Mutating a minibinder against a plant glutaredoxin domain

The starting design is a 71-residue minibinder that lays two helices across a mostly helical face of its target, a glutaredoxin domain-containing protein from a flowering plant (Magnoliopsida).

Target: MEQVTRLAGQRAVVIFGMSSCCMCHTVTSLLRDLGANPMMVELDEDPRGKEMEKALVRLIGRNPAVPAVFIGGRLAGCTDKVMSLHLSGKLVPLLRNAGAVWV

Starting binder: QSRYETVIRALGRGLEAADKSGDEKQMRELIDFVRILMKLHPWSEKEKEKLFYELSKAKKYRDEFREIIFN

A model of the two together, with the target as the first chain:
């Protein structure tokens, strides 16, 4: 949990994912199209990746818990929640408030 | 650029990744996700057509996407 919290606070947008995950590509593409530059944490390439994966599963309540998106150090959710926030017009304000985009 | 168009483009990039990998489980995850999006959000007929055009690039799954998007 501490490692997830520490990394999630290092940038305005942080995505915990897997290097081969197609939904990670979907979410990353959305955020980049909106003007954000997410920091990617690839759990399959990190020596603490198993610890972090367990922490994310516990935090989110689902398995798999990737992609897990943090905005301004706070959990925004997985792919479904991020897309819902976007389609309802709530994602860009969250990004702006975190300093991830300037509009 | 509408919020729906950015979602369509994002799904297209995820589809390309899943299709290139040949990973059927990831393709099924994406298909299920599209089903959820169609159920939870209102899509205009123009948006449905754009989404279908983008997703039908994965030819193996074209009929399934047609059913999901257009019922």
């Amino acid at each position: 949990m501490e490692q997830v919290t520490r990394l999630a606070g290092q940038r305005a947008v942080v995505i915990f994912g897997m290097s081969s995950c197609c939904m990670c590509h979907t979410v990353t593409s959305l955020l980049r199209d909106l003007g954000a530059n997410p920091m990617m944490v690839e759990l399959d390439e990190d020596p603490r990746g198993k610890e972090m994966e367990k922490a994310l599963v516990r935090l989110i309540g689902r398995n798999p818990a990737v992609p897990a998106v943090f905005i301004g150090g706070r959990l925004a959710g997985c792919t479904d929640k991020v897309m819902s926030l976007h389609l309802s017009g709530k994602l860009v304000p969250l990004l702006r408030n975190a300093g991830a985009v300037w509009v | 650029q509408s919020r729906y168009e950015t979602v369509i483009r994002a799904l297209g990039r995820g589809l390309e990744a899943a299709d290139k990998s040949g990973d059927e489980k990831q393709m099924r995850e994406l298909i299920d996700f599209v089903r959820i999006l169609m159920k939870l959000h209102p899509w205009s007929e123009k948006e449905k057509e754009k989404l279908f055009y983008e997703l039908s690039k994965a030819k193996k799954y074209r009929d399934e996407f047609r059913e999901i998007i257009f019922n």

Binder helix 1 runs from target H86 and L87, past T26 and S29, to C22. Helix 2 covers target C22, M23, T79, D80 and M83, and a binder loop reaches target S84 and L87. All structures and binding changes here are computed, with nothing measured. Each mutant is built on and compared with the parent, meaning the best design so far.

L30I changes a helix 2 leucine that rests on target M23. Carrying it, the binder is predicted to attach about as firmly as the parent. Isoleucine only grazes target C22 and M23, so close packing here may not matter much.

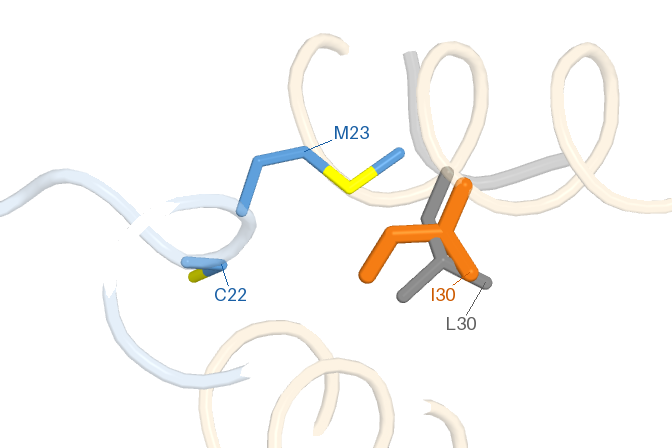
L30I beside target C22 and M23, with the old side chain gray, the new one orange and target residues blue. Dashes in these pictures mark polar contacts in a single prediction; the description keeps to bonds found in a majority of the models.

E29D shortens a helix 2 glutamate that just brushes target M23. On a quick pass, it seems binding-neutral in the model. Aspartate keeps the charge and the faint contact, which may be why little changes, although binder A10 loses its backbone hydrogen bond to target T26.

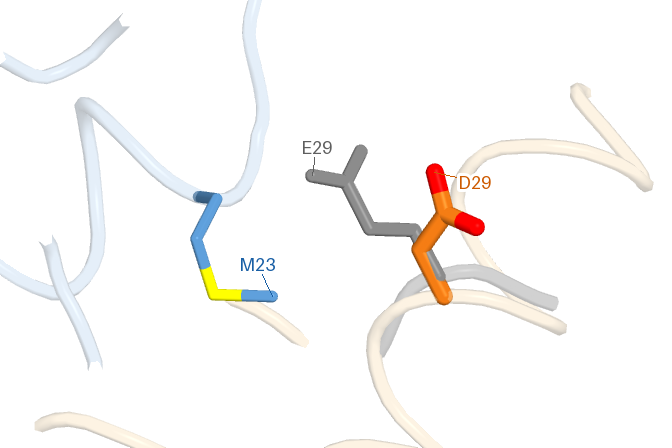
E29D with target M23.

R3Y+V7E alters two helix 1 residues. Binder R3 hydrogen bonds to target H86 and L87 and lies against H86 and G89, while binder V7 sits on target M83 and L87. This mutant is predicted to engage far less tightly than the parent. No reliable bound arrangement emerges. A charge on that greasy patch could be costly, as could losing the arginine.

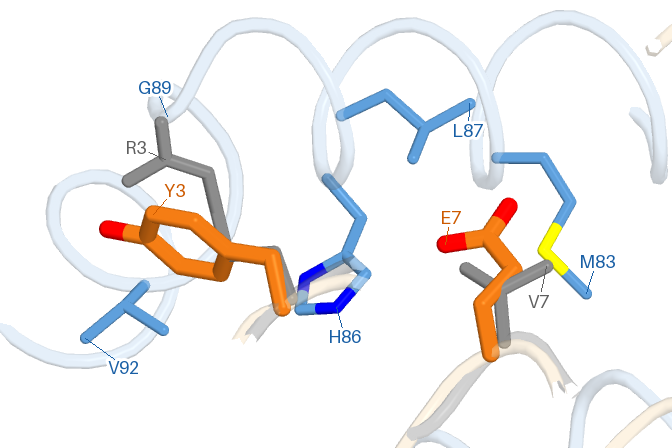
R3Y+V7E with target M83, H86, L87, G89 and V92.

L37M+H41L swaps a helix 2 leucine lightly touching target M83 and L87, and a loop histidine that contacts target L87 and hydrogen bonds to S84. The pair leaves predicted potency about unchanged. Both new residues reach only L87, and binder R3 and Q26 lose hydrogen bonds to the target backbone. The contacts don't explain why this costs so little.

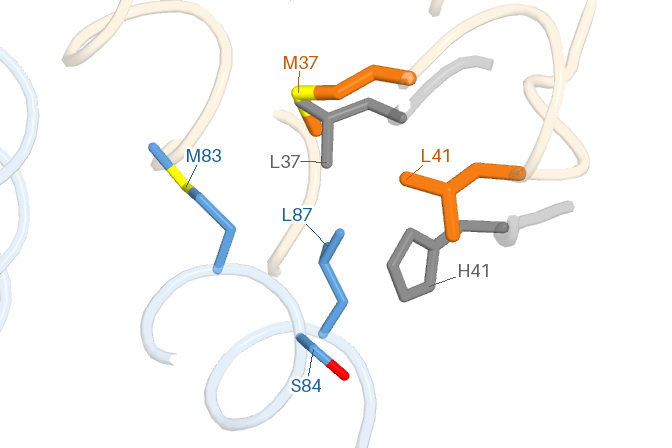
L37M+H41L with target M83, S84 and L87.

R13K replaces a helix 1 arginine that hydrogen bonds to target S29 and forms a salt bridge with D33. With it, the binder is expected to attach more firmly, and this becomes the parent. Lysine still lies against S29 but makes neither polar interaction. The gain has no evident explanation, though exposed salt bridges are often worth little because water competes for them.

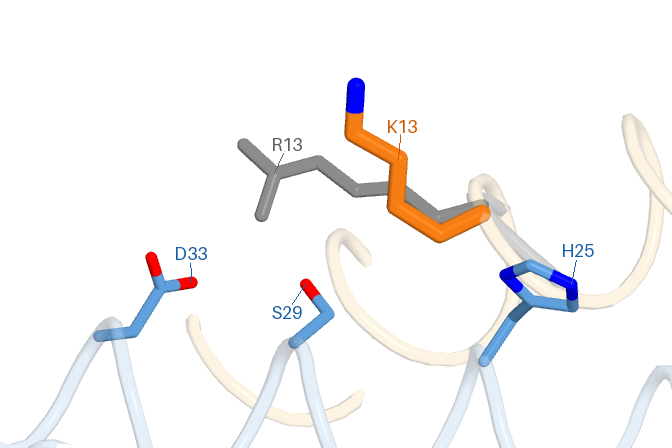
R13K with target H25, S29 and D33.

R3H+L30I changes the arginine on target H86 and G89 and the leucine that now only skims target M23. At a glance, the prediction is that it hurts binding. Histidine keeps the backbone hydrogen bond to H86 but loses G89, while isoleucine settles on M23. Since L30I was neutral earlier, R3H is the likelier cause.

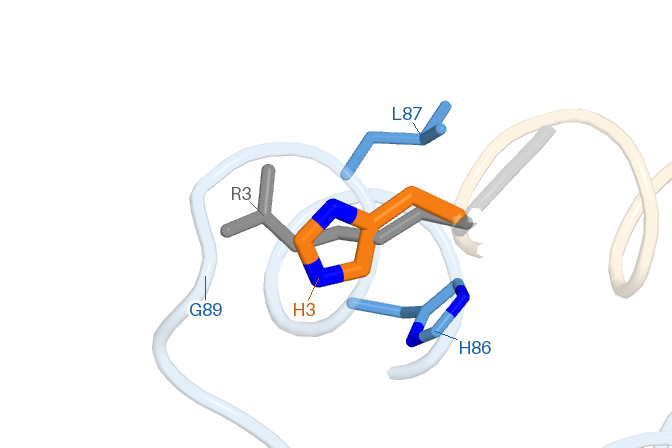
R3H with target H86, L87 and G89.

V7W+A10N enlarges the valine on target M83 and L87 and the helix 1 alanine on target T26 and L30. The binder bearing both is predicted to engage far less tightly than the parent. The model cannot place it with confidence. Both positions face the target, so either larger side chain could hold the helix away.

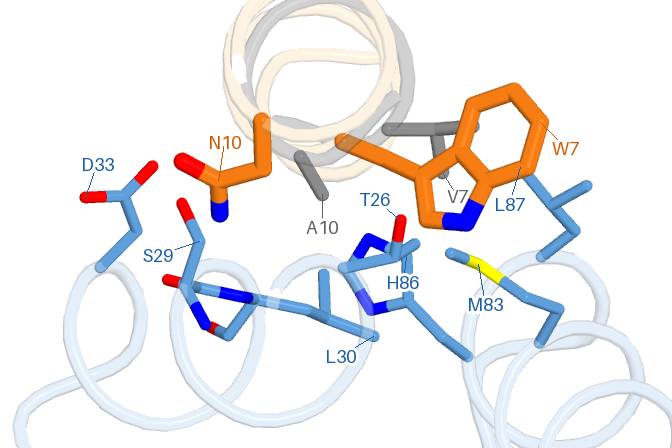
V7W+A10N laid onto the parent's pose, with target T26, S29, L30, D33, M83, H86 and L87.

R3Y+R9Q removes two helix 1 arginines, one on target H86 and G89 and the other in a salt bridge with target D33. This renders the binder much less potent in the prediction. Tyrosine keeps the H86 and G89 contacts, while glutamine scarcely reaches target S29 and D33. Losing positive charge may matter, but the two mutations can't be separated.

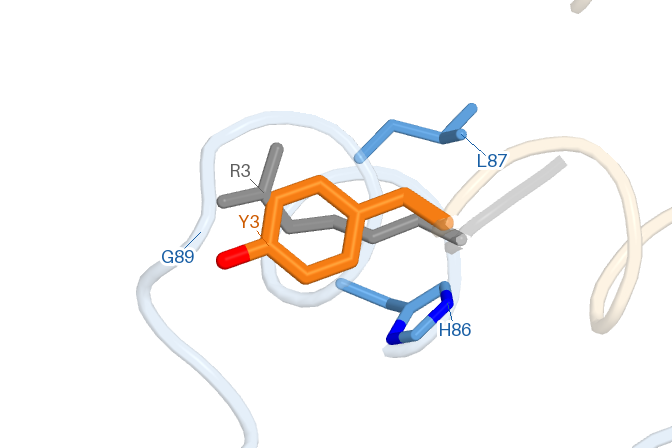
R3Y with target H86, L87 and G89.

A18V adds bulk to a helix 1 alanine lying against target C22. Carrying it, the binder is predicted to attach far less firmly. Valine touches the same cysteine, so the contacts give no reason. The space may be too tight for a branched side chain, and valine also suits helices less well than alanine.

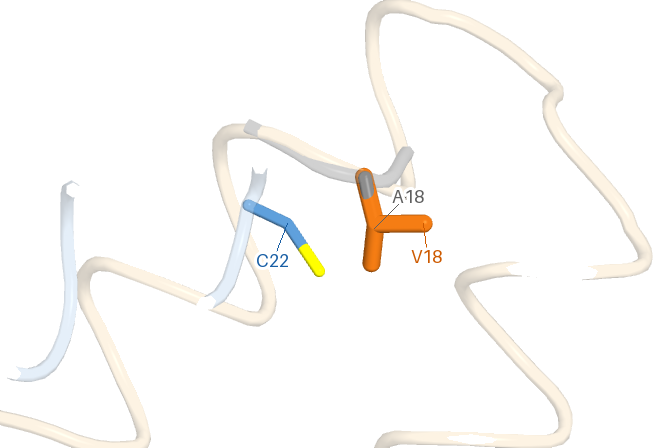
A18V with target C22.

V7A+A17V shrinks the valine on target M83 and L87 and enlarges a helix 1 alanine on target C22 and H25. A first look at the model suggests it helps binding, and it becomes the parent. Both positions keep their partners. Binder L11 now reaches target M83, binder K13 meets target H25, and the backbone of binder G14 hydrogen bonds to target T26. The helix may be seating more closely, though neither mutation can be credited alone.

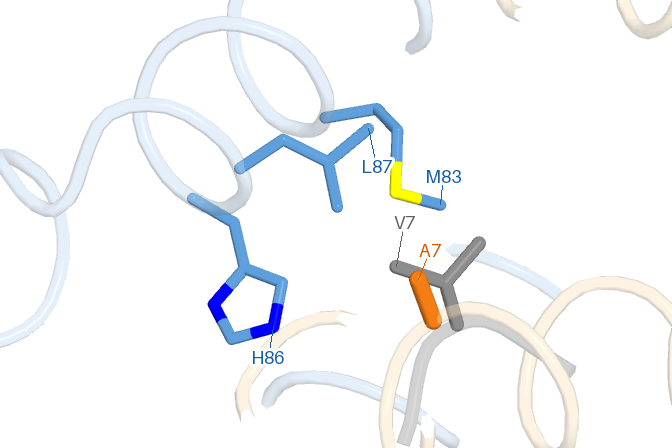
V7A with target M83, H86 and L87.

A10M+H41L changes the alanine on target T26 and L30 and the histidine on target S84 and L87. The mutant is expected to engage much less tightly than the parent. Methionine's packing shifts from T26 to target S29, and leucine keeps only L87. Binder R3 and T6 lose hydrogen bonds, and binder L11 leaves target M83. H41L was tolerated in an earlier pair, so crowding at position 10 is the main suspect.

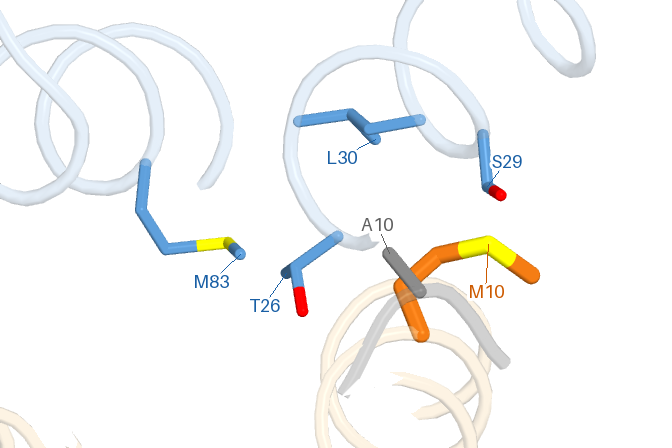
A10M with target T26, S29, L30 and M83.

A7Q+E29V replaces the alanine on target M83 and L87 and the glutamate at the edge of target M23. It makes the binder far less potent by prediction. The new residues keep those partners, but binder L11 and L37 come off M83 and binder Q26 loses its hydrogen bond to target S20. Glutamine may wedge the surfaces apart, although valine could also unsettle helix 2.

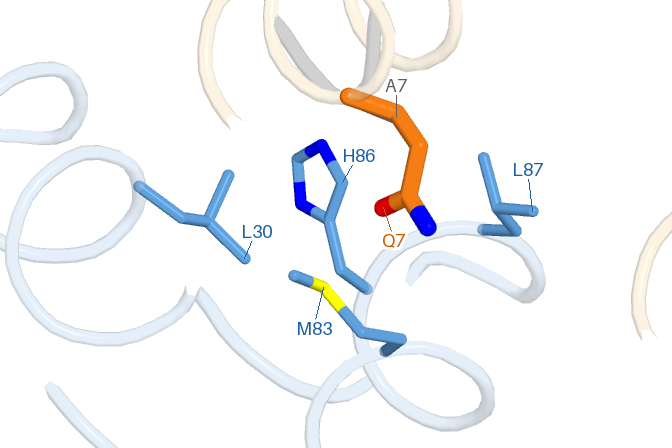
A7Q with target L30, M83, H86 and L87.

T6L replaces a helix 1 threonine that hydrogen bonds to target H86. With it, the binder should attach about as firmly, according to the model. Leucine nestles against target L34 and H86, so nonpolar contact may make up for the lost bond.

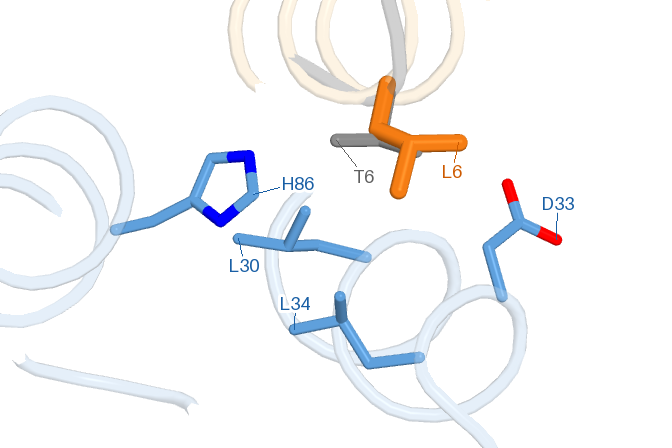
T6L with target L30, D33, L34 and H86.

Y4E+Q26M changes a helix 1 tyrosine on target L87 and a helix 2 glutamine that touches target C21 and C22 and hydrogen bonds to the backbone of S20 and C22. On a quick pass, predicted binding seems unchanged. Glutamate hardly reaches L87, and methionine lies on S20 and C22 without hydrogen bonds. Binder L30 gains target C22 and binder W43 gains target L87, perhaps offsetting losses at binder T6, L11 and K13.

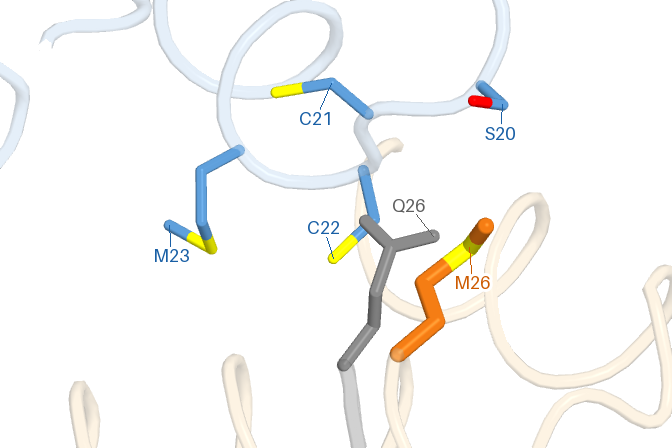
Q26M with target S20, C21, C22 and M23.

Y4H+F33N alters the same tyrosine on target L87 and a helix 2 phenylalanine spanning target M23, T79, D80 and M83. The binder bearing both is predicted to engage more tightly, and it becomes the parent. Histidine stays on L87. Asparagine keeps M23 and T79 and hydrogen bonds to the D80 backbone. Binder I36 reaches D80 and binder H41 regains its bond to target S84, while binder A7 loses M83 and binder Q26 loses target S20. A small polar residue may suit this partly polar spot, but Y4H could contribute too.

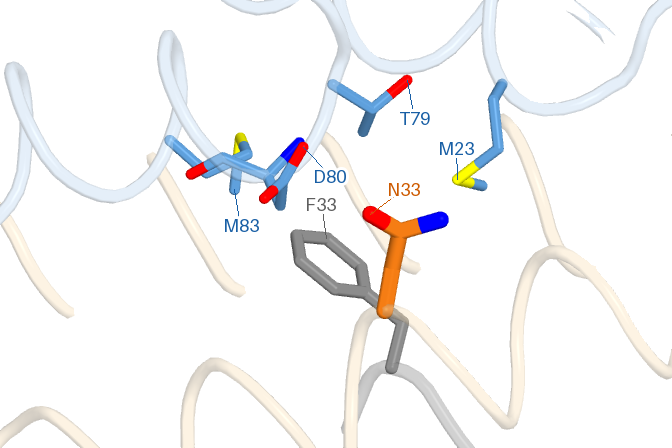
F33N with target M23, T79, D80 and M83.

R9F+E29D replaces the arginine paired with target D33 and the glutamate just brushing target M23 and P64. It leaves the binder about equally potent in the prediction. Phenylalanine only skims target S29 and D33, and aspartate stays near M23. The salt bridge therefore looks dispensable here, which hints that R3Y drove the loss in R3Y+R9Q.

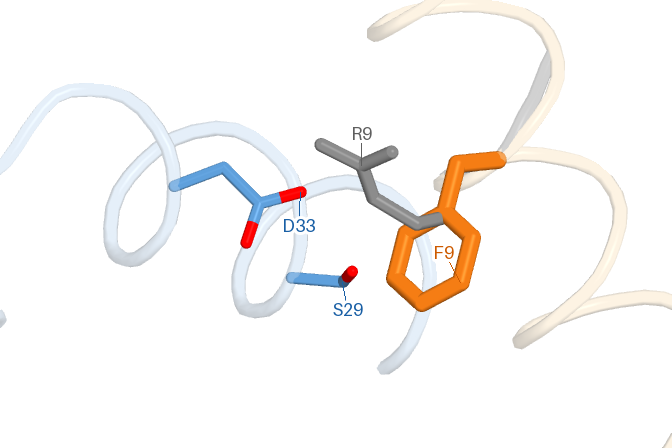
R9F with target S29 and D33.

The best design overall carries Y4H+V7A+R13K+A17V+F33N. It is predicted to bind far better than the start, with a confidently modelled interface.

Final binder: QSRHETAIRALGKGLEVADKSGDEKQMRELIDNVRILMKLHPWSEKEKEKLFYELSKAKKYRDEFREIIFN

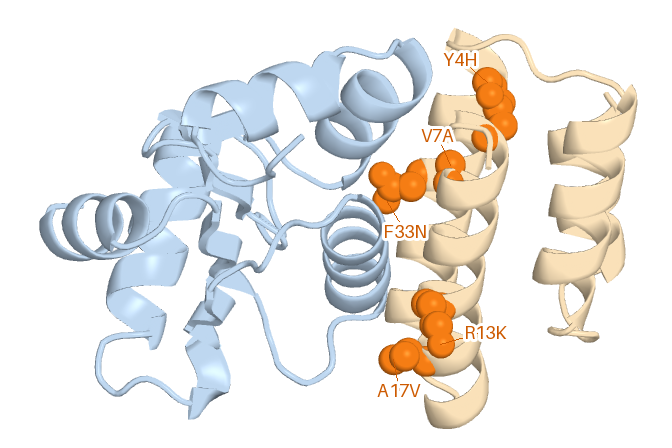
The final complex, with the target pale blue, the binder pale orange and side chains that differ from the start as orange spheres.

For this target, the predictions favor a closely seated helix 1 with small residues facing inward: alanine at binder position 7 by target L87, at 10 on target T26 and L30, and at 18 on target C22. They favor keeping binder R3 at target H86, L87 and G89, since every mutant lacking it fares worse, although each has a second mutation. Lysine beats arginine at binder position 13, beside target S29. Binder V17 on target C22 and H25, H4 on target L87, and N33 at the target D80 backbone belong to favorable pairs, and the nonpolar binder L11 and L37 cover target M83.

Binder positions 6, 9, 26, 29, 30, 37 and 41 each accept at least one substitution with little predicted change, and salt bridges to target D33 appear optional. What the predictions argue against is replacing binder R3, putting large or long polar side chains at binder positions 7 and 10, or adding even a valine's bulk at 18.